# Mutating a minibinder against a phage tail assembly chaperone

The target was a phage tail assembly chaperone from Pseudomonas baetica, or possibly one domain of it.

Target sequence: MPRLTKTFAIGSRTYTIRQMNAVDGSMMLQKMQPMITSFLRNYDDIVVRLTSRRGLHVAGWILAFGNLMEAITAPLYEKGKPVIPEEKREAVEAELIADTVNTILEGVLHNGEQMTIEHFAGRYEELSAVLVTVFQHNFHGAWRERFHMPEDYDYGTSTPRSLERAQEAYTQSALVYTVVTSSLASYGELHTLFNTEDIYNMYETVCRKSFEEMEFHKQAQREAAQQR

The starting minibinder, of 83 residues: MEKEELIEIFERAVEAWERGDRKRFIELMRELKEKYPPSRRLSLWNFVMEYNDEFLEEVEENPDDPIFDEVIRYLRRFRRFLV

This is the structural model for those sequences.
């Protein structure tokens, strides 16, 4: 499916949003899913609760955006402790936040110009509303309930020790890996043509196929054992 | 306006908050607004300072509301976006 475009207005500006490609969108969702979900739920609740008071509206916005910034910087902490030296921490966090927000904004246009975090200086309430809209436009369909392998599924064998060690070093999303190696889409197609919902739908297809194949394999093994 | 002066006054306000001195926090935040009015620059600080009076009234009414501890923690942690 083509990556969809949506137009909306906030204040005096009209924005056009094109969905992220499936690689970028799925990676962002996997990396920050709890905080994106929390941001969307809390933004609505905070806005409704606090809209009658301007001071608390500011507090609500700072809380919502603060949660997002915390989610973005979470990889810089291991078991609650920072992995970056104190003297560099502020600069590294600020750079990571700006880079991540600019990635979220990549598909956002105003008057034909691609937006960056700098375009929202002094407009941070507007930035928050834009981010809410980007997340909803990209991830609404990706949150749909889908078939997945049962949590306690019996694969009939244990994972080899060499594979267990290698898995700790994997950096590519298991989602992208599974879809590409199953030949449902190329990496290039995921990066250019498809949106985040598309890759999750393809992944469900792989999961269902894998489940059915494993169940037939188990049946064949049982039948073979009975003949002995 | 010096970025250093803005940050210095803000840090003193946060330190006052962390000691429980709500009055001093409010005084310093109002001093910040007097020195750096919200329409001078395009920054997070402009947005916060535009509603500063309303925000500080809410703090005065309910100073122990945990929402304010979280707000101030985020402002301090991400203060690079203040300027």

The target's site was mostly helical. A largely nonpolar stretch from L56 to M69 was followed by the polar E70 and T73, while E90, E93, I97 and the region around Y124 lay nearby. The starting binder met this surface with its third and fourth helices and adjoining loops.

All structures and binding outcomes were computed predictions, and none was tested by experiment. Each variant was made from the running best, initially the starting design, and compared with it.

## L42Q, F68L and F78L

Following L42Q, F68L and F78L, the complex showed impaired predicted binding. The original side chains had touched the target at A121, at L56, and at M69 and E70, respectively. The variant could not be placed reliably, so its contacts offered no explanation, and it was dropped.

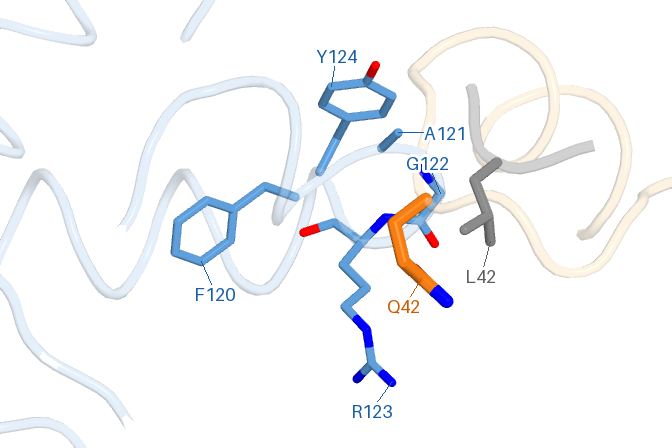
L42Q laid onto the earlier pose near target F120 to Y124, with the old side chain gray, the new one orange and target residues blue. Here and below, any dashes link polar atoms that lie close in one sampled model; the discussion ignores those that don't recur across predictions.

## E70I and R77Y

Predicted binding by the E70I and R77Y variant trailed that of the running best. Isoleucine kept the contact with target L63, but tyrosine gave up arginine's hydrogen bond to target T73 and salt bridge to E93. Binder R73 also lost its salt bridge to target E70. The combined loss of charge pairing may have mattered, though neither mutation was tested alone.

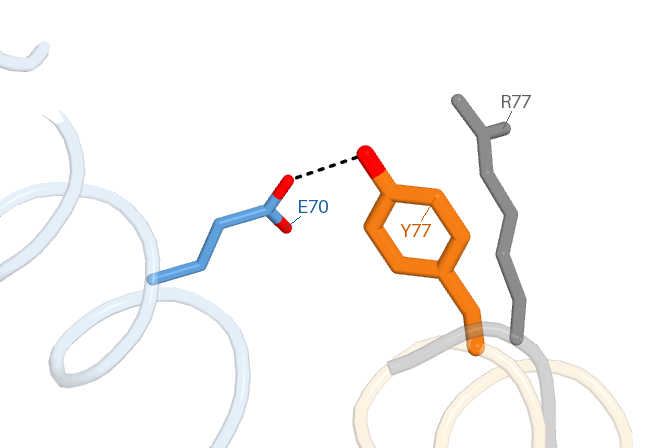
R77Y beside target E70, with the old binder laid onto the new pose.

## F81Y

On this prediction, F81Y made binding no different. Phenylalanine had rested against target M69, A94 and I97, whereas tyrosine, with its added hydroxyl, hydrogen-bonded to E93. The binder shifted, losing contact with target L56 and gaining it at Y124 and L127, apparently an even trade.

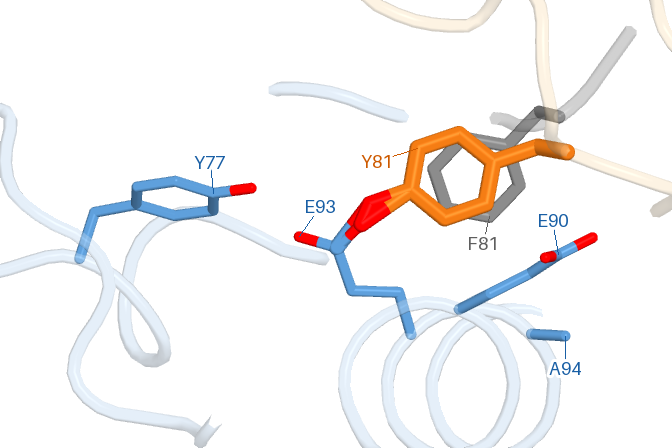
F81Y near target Y77, E90, E93 and A94, with the old binder laid onto the new pose.

## F47K, R77N and R79K

The F47K, R77N and R79K variant was expected to bind about as tightly as the running best. Binder K47 still lay against target W61 and Y124, as lysine's long carbon chain allows, and added a salt bridge to E125 and a hydrogen bond to the G122 backbone. Binder N77 lost the links to target T73 and E93, and position 79 made no steady contact with either side chain.

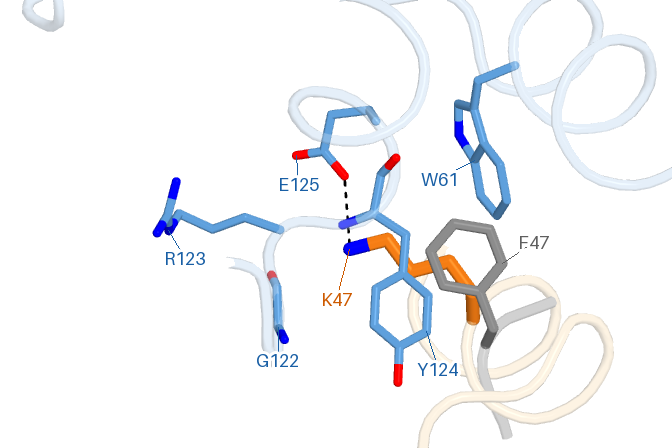
F47K among target W61, G122, Y124 and E125, with the old binder laid onto the new pose.

## F47R, Y51E and R77V

Following F47R, Y51E and R77V, modelled binding was impaired. Binder F47 had covered target W61 and Y124, binder Y51 had touched target V58, and binder R77 had bonded to target T73 and E93. No dependable pose emerged, leaving the cause unresolved.

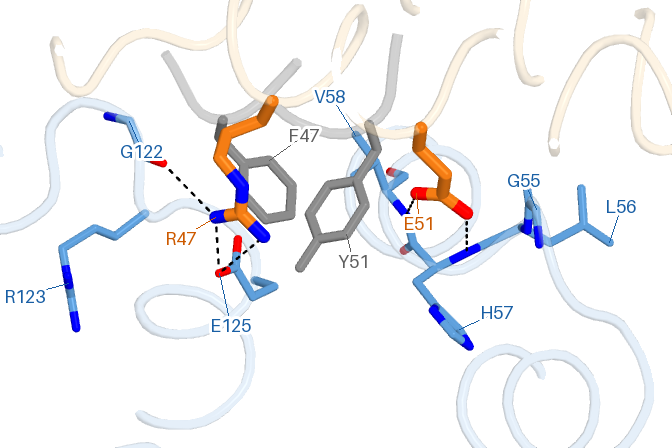
Y51E and F47R near target G55 to V58, G122, R123 and E125.

## R77W and R80E

Computed binding by the R77W and R80E variant resembled that of the running best. Tryptophan only grazed target E70, and glutamate lost the contact with target E90. In a shifted pose, binder R41 paired with E90, and both R40 and R41 made backbone hydrogen bonds to target Y124, perhaps compensating for the arginines removed.

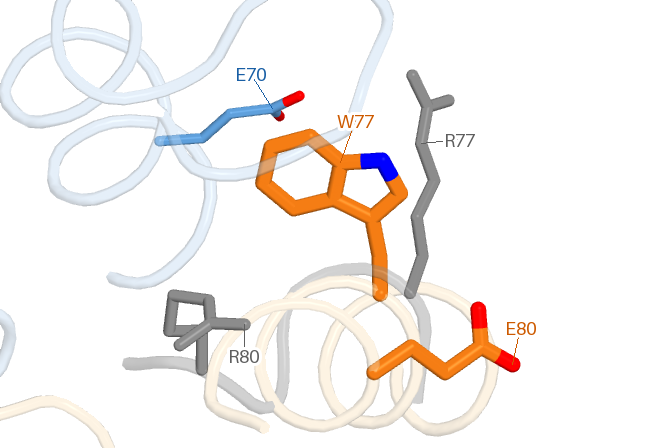
R77W and R80E with target E70, the old binder laid onto the new pose.

## F55Y and R77K

On this prediction, F55Y and R77K left binding much the same. Binder F55 had scarcely reached target A59, while tyrosine settled against I62. Lysine kept a positive charge at binder position 77 but paired with target E70 instead of E93, exchanging one acidic partner for another.

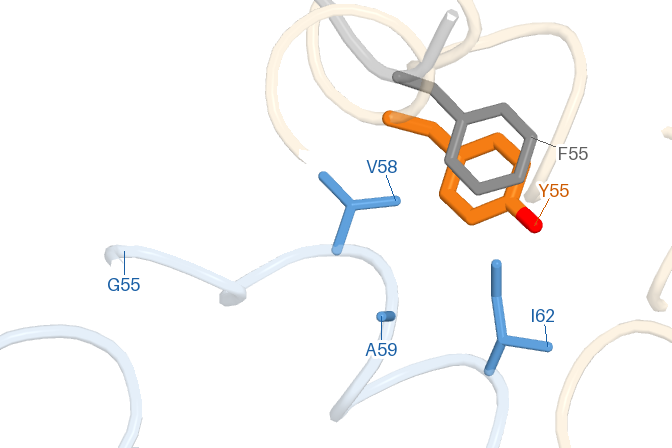
F55Y near target G55, V58, A59 and I62.

## L44E

Taken alone, L44E was expected to give looser binding than the running best. Leucine had only brushed target Y124, whereas glutamate lay against F65 and M69. A carboxylate is costly to withdraw from water onto such a nonpolar surface, which plausibly explained the decline. The salt bridge from binder R73 to target E70 also disappeared.

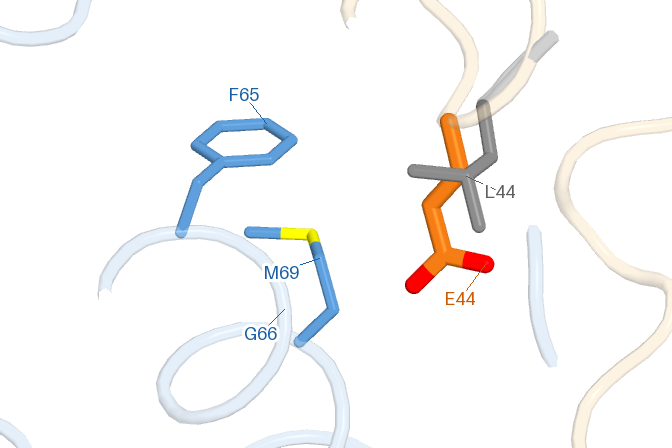
L44E beside target F65, G66 and M69, with the old binder laid onto the new pose.

## I67V

Following I67V, the complex showed essentially unchanged predicted binding. Valine, one carbon smaller, hardly reached target A59 and L63, where isoleucine had fitted closely. Binder E58 and F68 also left target L56, suggesting that these contacts were dispensable in this design.

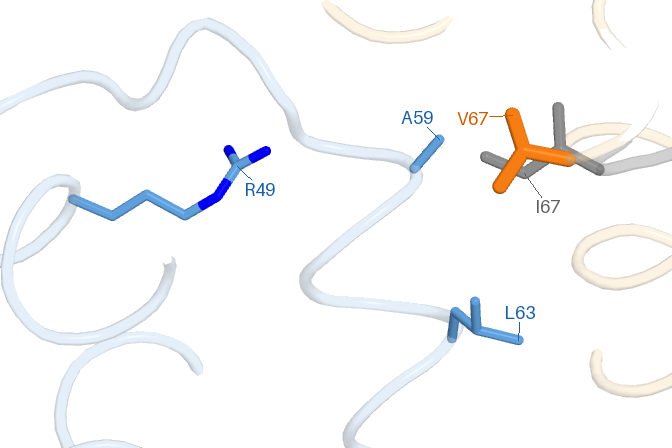
I67V near target R49, A59 and L63.

## L42T and F78M

Modelled binding by the L42T and F78M variant resembled that of the running best, still the starting design. Binder position 42 moved from target A121 to F65, I117 and Y124. Methionine only skimmed target E70, where phenylalanine had covered both M69 and E70. A gain at one position may have offset a loss at the other.

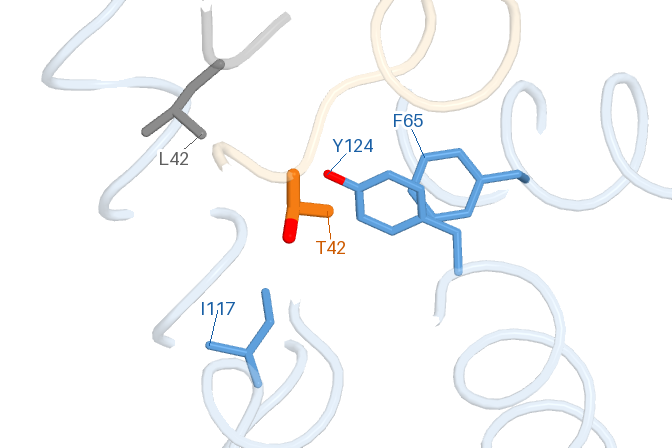
L42T among target F65, I117 and Y124, with the old binder laid onto the new pose.

## F81S

On this prediction, F81S made binding stronger, and the variant became the running best. Serine gave up the ring's contacts with target M69, A94 and I97 and made no steady ones of its own. Elsewhere, binder R41 and N46 engaged target Y124, and binder R77 hydrogen-bonded to target Y77. Since tyrosine had brought no benefit here, removing bulk may have let the rest of the binder settle better.

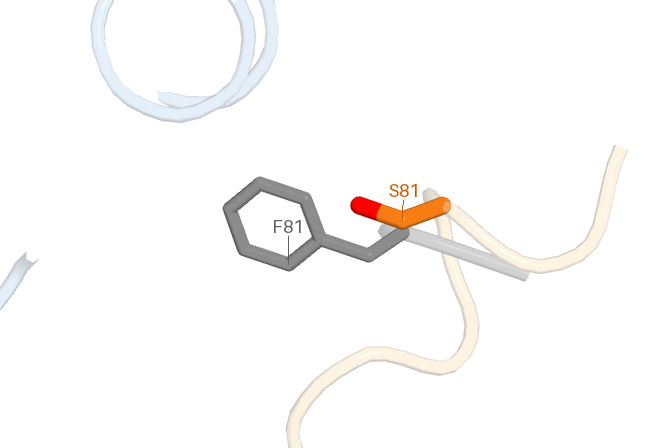
F81S with the old binder laid onto the new pose and no target residue close enough to draw.

## L44V, V71T and F78K

The variant adding L44V, V71T and F78K was expected to bind less tightly than the running best and was set aside. Binder position 44 moved from target M69 to G66. Threonine added a hydrogen bond to the backbone of target A59, and lysine formed a salt bridge with target E70 but lost phenylalanine's contact with M69. The new polar bonds may not have repaid the loss of nonpolar packing.

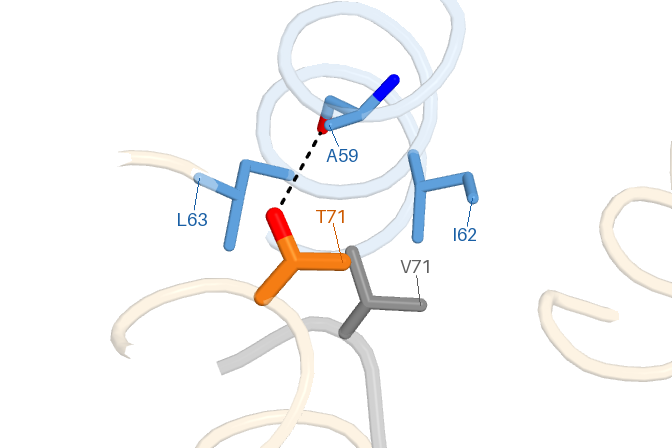
V71T beside target A59, I62 and L63.

## F55L and E58T

Following F55L and E58T, predicted binding was impaired, and neither was kept. Leucine retained contact with target V58 and A59 but not I62. Binder E58 had hydrogen-bonded to the backbone of target V58 and A59, while the shorter threonine made no lasting contact. Backbone amides near the start of a helix suit a carboxylate, so this loss was a plausible cause, although it was not isolated.

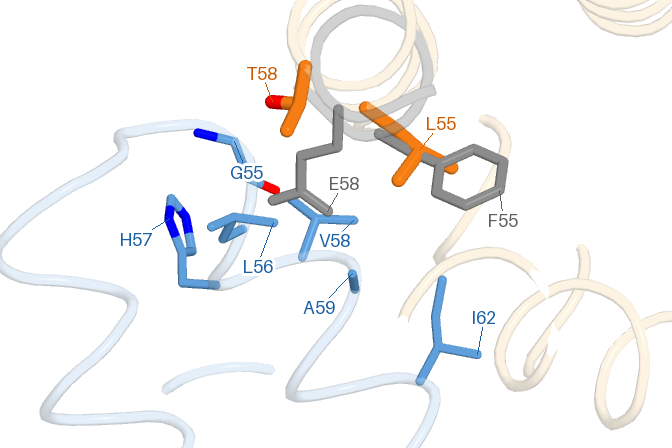
E58T and F55L near target G55 to A59 and I62.

## F47M and Y74K

Predicted binding by the F47M and Y74K variant surpassed that of the running best, and both mutations were carried forward with F81S. Flexible methionine kept the contacts with target W61, F65 and Y124 and added I62. Lysine lay along target L63, G66 and N67 as tyrosine had, and preserved the hydrogen bond to N67, but replaced the hydrogen bond to target E70 with a salt bridge. Closer fit, charge pairing or both could have helped.

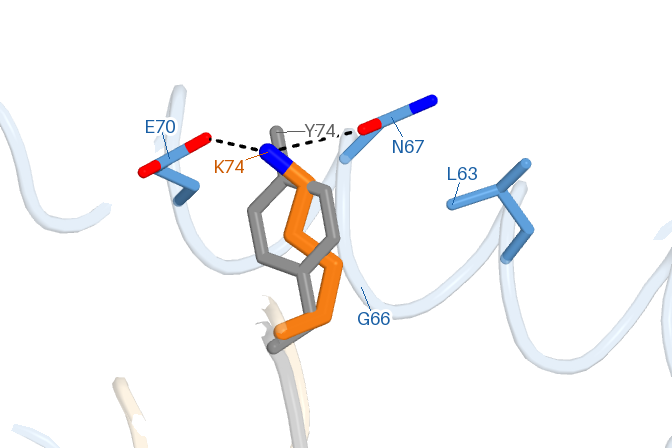
Y74K beside target L63, G66, N67 and E70.

## L42F, V71I and R80G

On this prediction, L42F, V71I and R80G made binding stronger, giving a new running best. Binder L42 had touched target M69, V101, I117 and Y124; phenylalanine lost V101 but added F65, I97 and L127. Isoleucine extended valine's contacts with target A59 and L63 to I62, while binder position 80 remained barely within reach of target E90. Fuller coverage of nonpolar surface was a likely reason, though no single mutation could be credited.

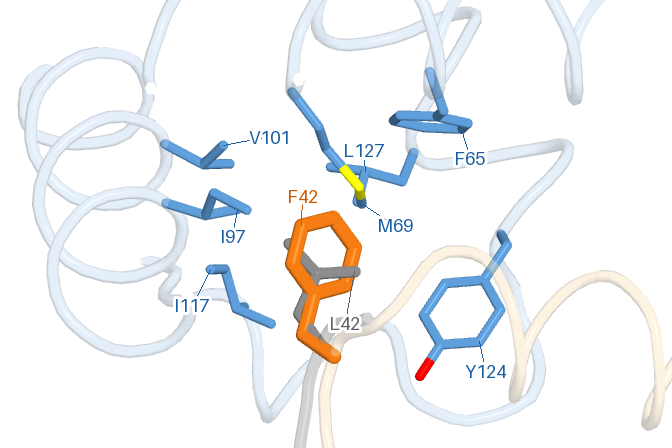
L42F among target F65, M69, I97, V101, I117, Y124 and L127.

## Y51N

Taken alone, Y51N was expected to give binding about as tight as the running best, and it was not adopted. Asparagine kept the contact with target W61 but lost Y124, and binder I71 withdrew from target I62. An aromatic ring therefore seemed unnecessary at this position.

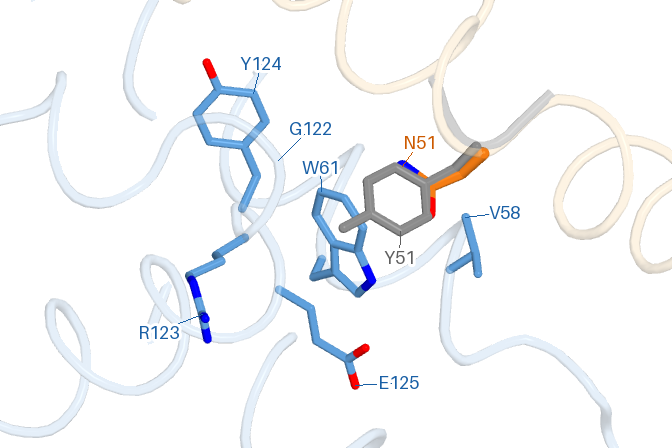
Y51N near target V58, W61 and G122 to E125.

## The resulting design and the target's preferences

The overall best carried L42F, F47M, V71I, Y74K, R80G and F81S. Its predicted binding was far better than that of the starting design, and its interface was modelled with confidence.

Final sequence: MEKEELIEIFERAVEAWERGDRKRFIELMRELKEKYPPSRRFSLWNMVMEYNDEFLEEVEENPDDPIFDEIIRKLRRFRGSLV

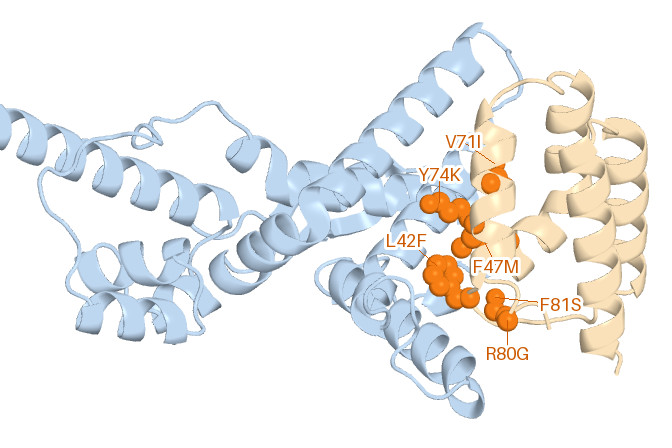
The whole final complex, with the target pale blue, the binder pale orange and side chains that differ from the start as orange spheres.

The predictions favored a nonpolar core on the binder. F42 occupied the patch formed by target F65, M69, I97, I117, Y124 and L127. Binder L44, M47, V48 and I71 covered the target helix between A59 and M69, and binder F78 lay over target M69 and E70. The gains involving positions 42, 47, 71 and 74 came in combinations, so their individual shares remained unknown.

Around this core, the favored design placed charges where they had partners: binder E58 at the backbone of target H57 to A59, binder K74 at target N67 and E70, and binder R77 at target T73 and E93. That arginine was replaceable in several variants, and binder positions 51 and 67 tolerated smaller side chains. At position 81, the predictions preferred a small serine to either aromatic residue.

They disfavored an acid at binder position 44, as well as combinations that shortened E58 or traded nonpolar core residues for polar ones. An added hydrogen bond or salt bridge was no guarantee of better predicted binding.